The target was a bacterial protein containing an HxlR-type helix-turn-helix domain. Its binding site combined strands and loops with the surface of nearby helices.

Target sequence: MYRWNGRDYKCPIEVTIDVIGGKWRSLIIWHLNKEVLRFSEIQRIVPGISKKVLSEHLRDLERNGFIERRVYPEVPPRVEYMITEKGRGLGEVLDTMEKWGRDLLETEGEKVDEEI

Starting minibinder, 71 residues: SEAEQKYMFKLLWENRDLFPDDEQAQIFMDLVEKNIKKYQAMSDKEAKEEARKVFRKEIKKREKEEEKKNQ

Folding the sequences together gives this model.
Amino acid sequence: MYRWNGRDYKCPIEVTIDVIGGKWRSLIIWHLNKEVLRFSEIQRIVPGISKKVLSEHLRDLERNGFIERRVYPEVPPRVEYMITEKGRGLGEVLDTMEKWGRDLLETEGEKVDEEI
Amino acid sequence: SEAEQKYMFKLLWENRDLFPDDEQAQIFMDLVEKNIKKYQAMSDKEAKEEARKVFRKEIKKREKEEEKKNQ
């Protein structure tokens, strides 16, 4: 049995599930594995998430070393988020999840177009 | 001045955990600029802690005002 982030784990899949979390956190990690983003950009691509909840998820991910918050010393200051080397390992897991999900949607889903 | 701007960026970096976005980073910088003489007269540890306190108070104030607007 292992202890991590203040919790005890028997089966390793359990910690993976906790880190991935719900739909918000997994989408945050997946997109940051692809590119460096600002807070407002993350909020826009993770639909329905409030600023408070997004801030909490980003803070938790940063605390555990999966992402980095970078502040640039310019006027006006710029704040960006990027995946860390540790977080990229999780990105590979999420890429596999995305491929499986895409296959399900293409096979069983109904494609809809977004209106402008 | 150049020296003051460098000091302000140092405080911004040291306290980067406080602000999730550009808007709050700018609020932090504005508050530091307003209080720069006071912070420069303190130790680095005291200035960091005081800057954090002032920022958190301002953010709470703005959140309270935003809640009233949405009621």

The binder's first two helices lay against a largely nonpolar stretch of the target that included V71, P73 and P77, while the loop between them reached target F39, R69 and Y81. All structures and effects on binding described here were computed with a model, and none was measured.

## Variant 1: D21I

Binder loop residue D21, which rested against target F39, was changed to isoleucine. The predicted effect was negative. No reliable binding pose emerged, and a branched hydrophobic side chain may suit this loop position poorly.

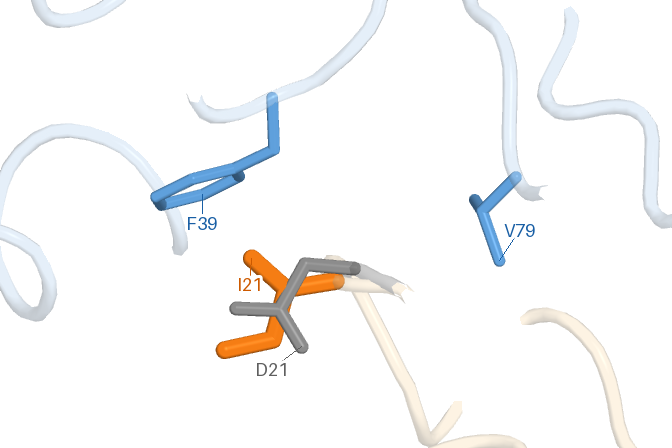
D21I near target F39 and V79, with the old side chain in gray, the new one in orange and target residues in blue. In every panel, a dashed line is a polar contact in that particular model; only those that persist from model to model count as bonds in the text.

## Variant 2: R16L

In the binder's first helix, R16 touched target V71 and made a backbone hydrogen bond to target R69. Leucine here was expected to reduce affinity. The binder could not be placed with confidence, suggesting that arginine's length or charge mattered.

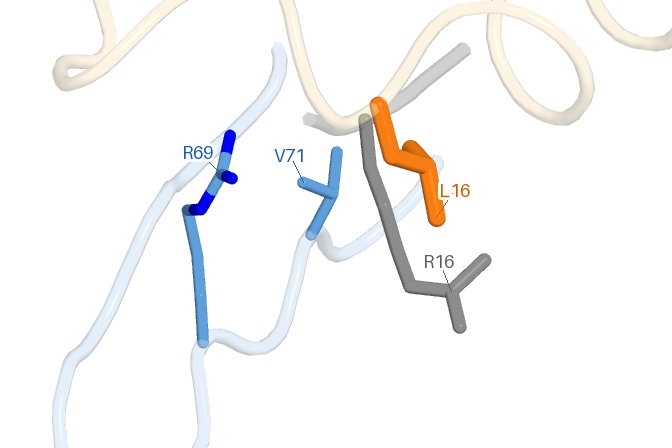
R16L beside target R69 and V71.

## Variant 3: A25T

Threonine replaced A25, which sat in the binder's second helix against target P77. The mutation had a negative predicted effect. The pose became uncertain, perhaps because there was little room for more than a methyl group.

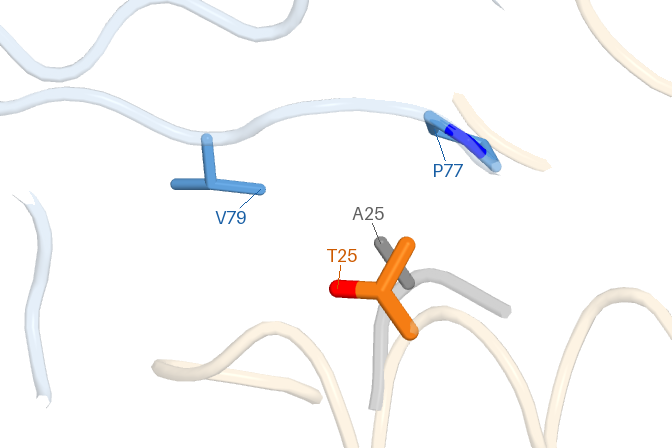
A25T with target P77 and V79.

## Variant 4: Q26L

The next binder residue, Q26, also leaned on target P77. Leucine left predicted affinity about the same and was not kept. It preserved that contact, while binder F9 gained target V75 and binder M29 gained target P77, with no evident benefit.

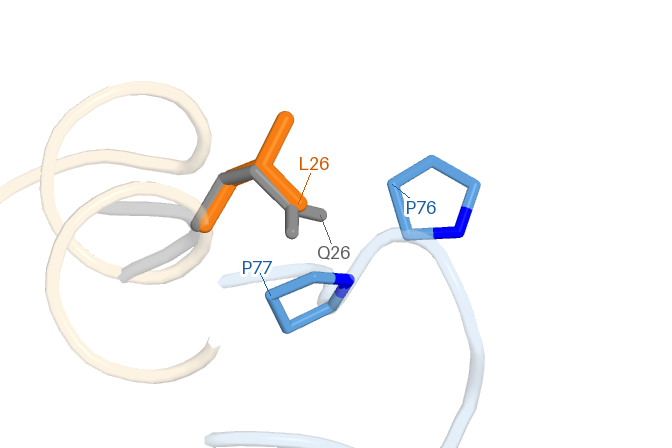
Q26L next to target P76 and P77.

## Variant 5: F19D

Binder loop residue F19 covered target V71 and V79 and made a backbone hydrogen bond to target R69. Aspartate was expected to reduce affinity. No dependable pose remained, plausibly because a charge is costly to bury against valines.

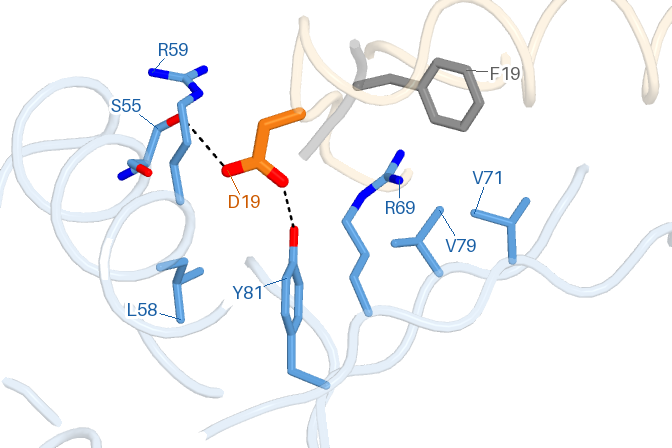
F19D among target residues including R69, V71, V79 and Y81.

## Variant 6: F9Y

This mutation added a hydroxyl to F9, which contacted target P73 and E74 from the binder's first helix. The predicted effect was neutral, and F9 stayed. Tyrosine kept only P73, while binder W13 and Q26 picked up target V71 and P76, respectively, possibly offsetting the loss.

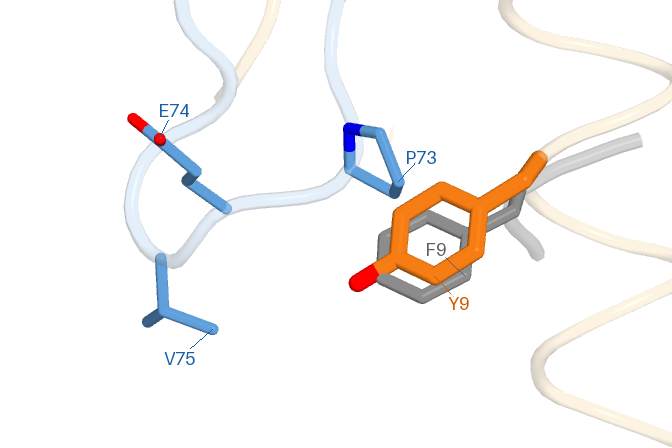
F9Y alongside target P73, E74 and V75.

## Variant 7: P20F

P20, in the binder loop, lay against target F39 and formed a backbone hydrogen bond to target Y81. Phenylalanine made little predicted difference and was set aside. It retained both interactions and reached target S55, so extra nonpolar bulk apparently offered little.

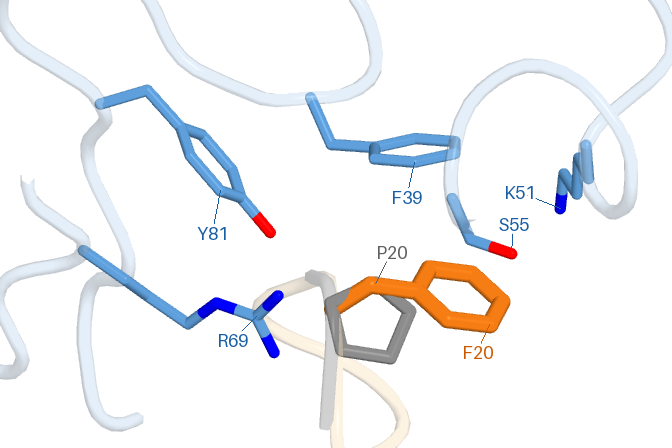
P20F with target F39, K51, S55, R69 and Y81.

## Variant 8: F19L

Leucine replaced the binder's F19 ring, which lay over target V71 and V79. Expected affinity was essentially unchanged, and the parent sequence stood. The backbone bond to target R69 survived without the valine contacts, suggesting that the ring was dispensable if the residue stayed hydrophobic.

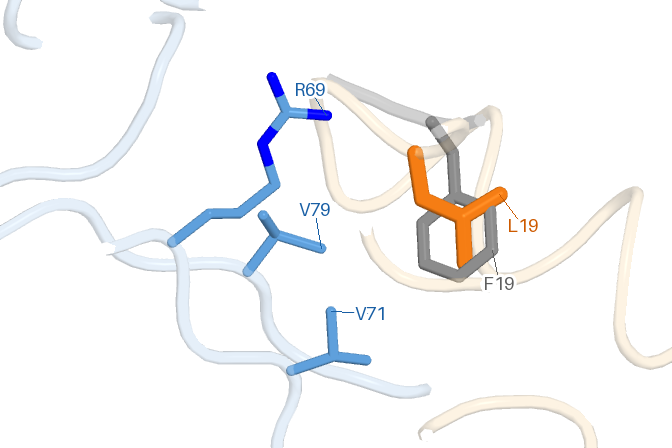
F19L near target R69, V71 and V79.

## Variant 9: D17W

D17, in the binder's first helix, made backbone hydrogen bonds to target R59 and R69. Tryptophan was predicted to be neutral and was not adopted. Both bonds persisted, as might be expected of interactions that do not use the binder's side chain.

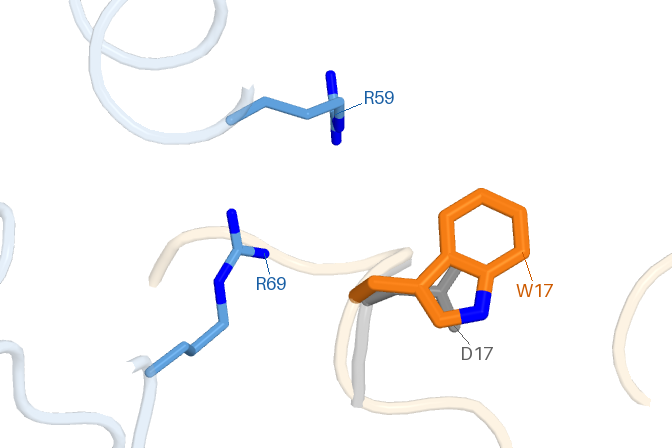
D17W beside target R59 and R69.

## Variant 10: A25E

Binder A25, in contact with target P77, was changed to glutamate. The predicted effect was negative. As with threonine, no convincing pose was found, consistent with a close fit that disfavors larger or more polar residues.

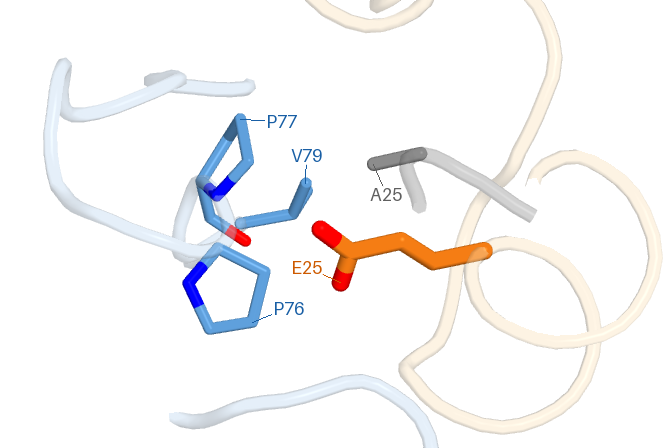
A25E with target P76, P77 and V79.

## Variant 11: F19I

Isoleucine took the place of binder F19, which touched target V71 and V79. This was expected to enhance affinity, and F19I entered the parent sequence. Like leucine, I19 kept only the backbone bond to target R69, but binder W13 now met target V71. Branching near the backbone may have favored a useful loop shape, though the contacts did not establish this.

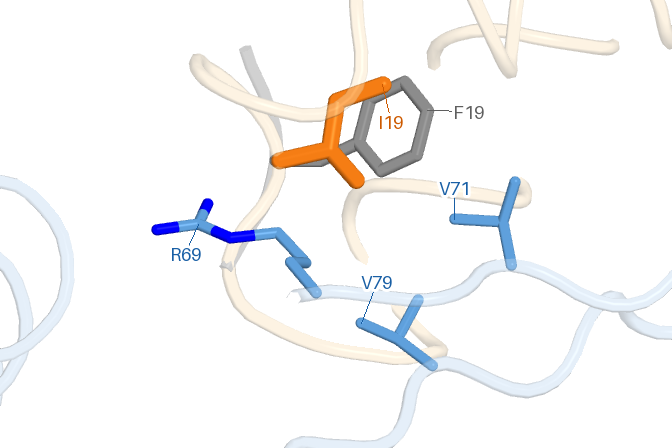
F19I next to target R69, V71 and V79.

## Variant 12: L12V

In the new parent sequence, L12 of the first helix, a neighbor of target V71, was shortened to valine. A reduction in affinity was predicted. V12 still touched V71, and binder M29 gained target P77, so the contacts did not explain the decline.

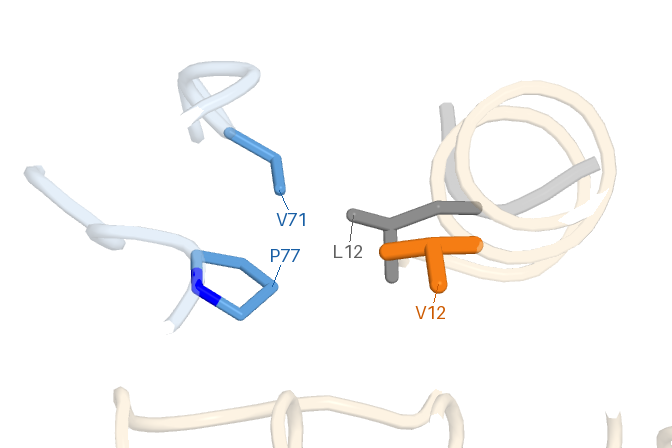
L12V near target V71 and P77.

## Variant 13: D21S

Serine replaced binder D21, which adjoined target F39. The predicted effect was positive, and D21S joined F19I in the parent sequence. S21 kept the F39 contact, while binder W13 lost target V71. Given the isoleucine result at this position, a small, polar, uncharged residue seemed to fit best beside the aromatic ring.

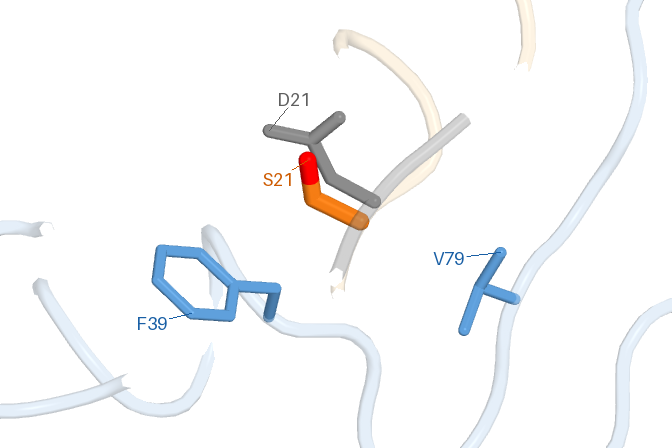
D21S with target F39 and V79.

## Variant 14: L12Y

Binder L12, resting on target V71, was enlarged to tyrosine. The predicted effect was strongly negative. Y12 touched target V71 and P77, and binder W13 and E63 gained target V71 and K52, respectively. However, binder F9 lost target E74 and binder R16 lost target V71, suggesting that the ring displaced the first helix.

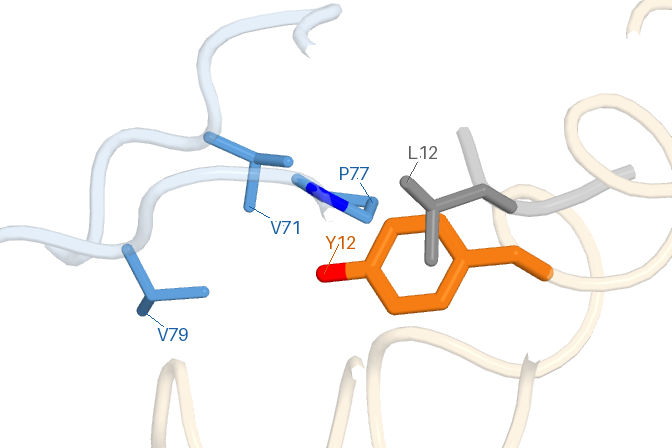
L12Y among target V71, P77 and V79.

## Variant 15: P20E

Glutamate replaced binder P20, which contacted target F39 and made a backbone bond to target Y81. This was expected to enhance affinity greatly, and P20E was added to the parent sequence. E20 gave up F39, kept the Y81 bond, and formed a hydrogen bond to target S55 and a salt bridge with target R59. Binder W13 also gained target P73. The new polar pairings, which neither proline nor phenylalanine could supply, probably drove the gain.

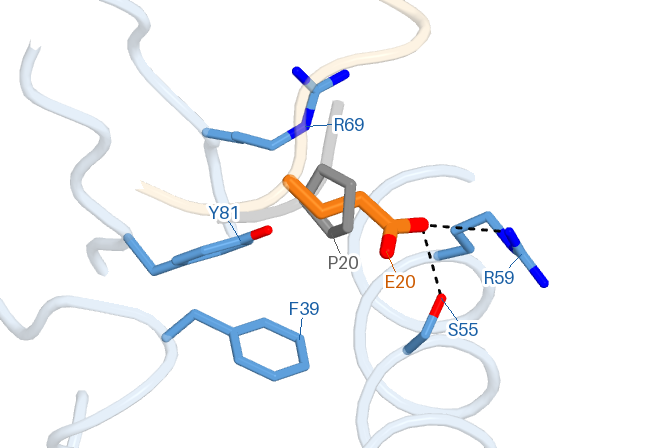
P20E with target F39, S55, R59, R69 and Y81.

## Variant 16: D22S

D22, at the start of the binder's second helix, formed a salt bridge with target R38 and a hydrogen bond to the backbone of target V79. Serine had a negative predicted effect, so D22 stayed. Only the hydrogen bond survived, making the lost charge pair the likely cause.

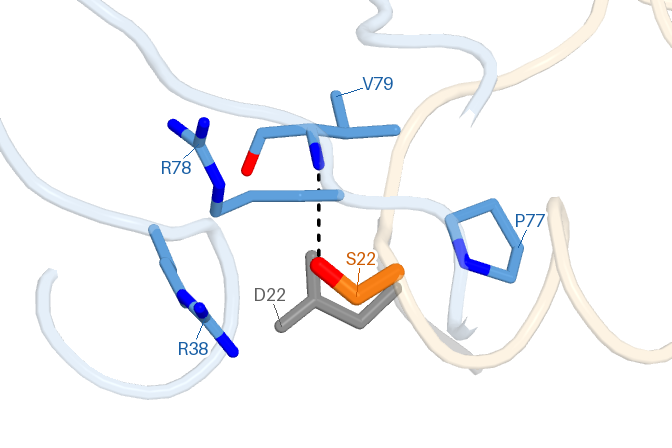
D22S beside target R38, P77, R78 and V79.

## Final design and target preferences

The best design carried F19I/P20E/D21S and was predicted to bind far better than the start, with a confidently modelled interface.

Final sequence: SEAEQKYMFKLLWENRDLIESDEQAQIFMDLVEKNIKKYQAMSDKEAKEEARKVFRKEIKKREKEEEKKNQ

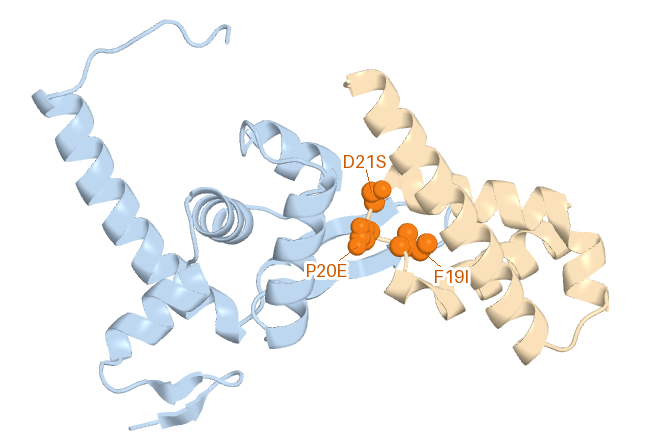
The final complex, with the target in pale blue, the binder in pale orange and side chains that differ from the start as orange spheres.

The predictions favored a binder that offered acidic side chains to the target's basic residues. Binder E20 paired with target R59 and binder D22 with target R38. Binder E23 and E66 also formed salt bridges with target K51 in the final model, though neither was tested by mutation.

The gains all came from the binder loop, which was held by backbone hydrogen bonds to target R69 and Y81. The preferred pattern was a hydrophobic residue at 19, ideally isoleucine, which touched target V71 in the final model, followed by glutamate at 20 and a small polar serine at 21 against target F39.

On the binder's helices, the predictions favored a medium-sized leucine at 12 and arginine at 16 over target V71, and a compact alanine at 25 against target P77. Either aromatic residue tried at 9 served beside target P73, and binder positions 17 and 26 tolerated their mutations without benefit.

The changes to avoid in the binder, by these predictions, were an acid at 19, a branched hydrophobe at 21, anything larger than alanine at 25, shrinking or enlarging L12, and giving up R16 or D22. Extra nonpolar contacts alone did not reliably raise predicted affinity.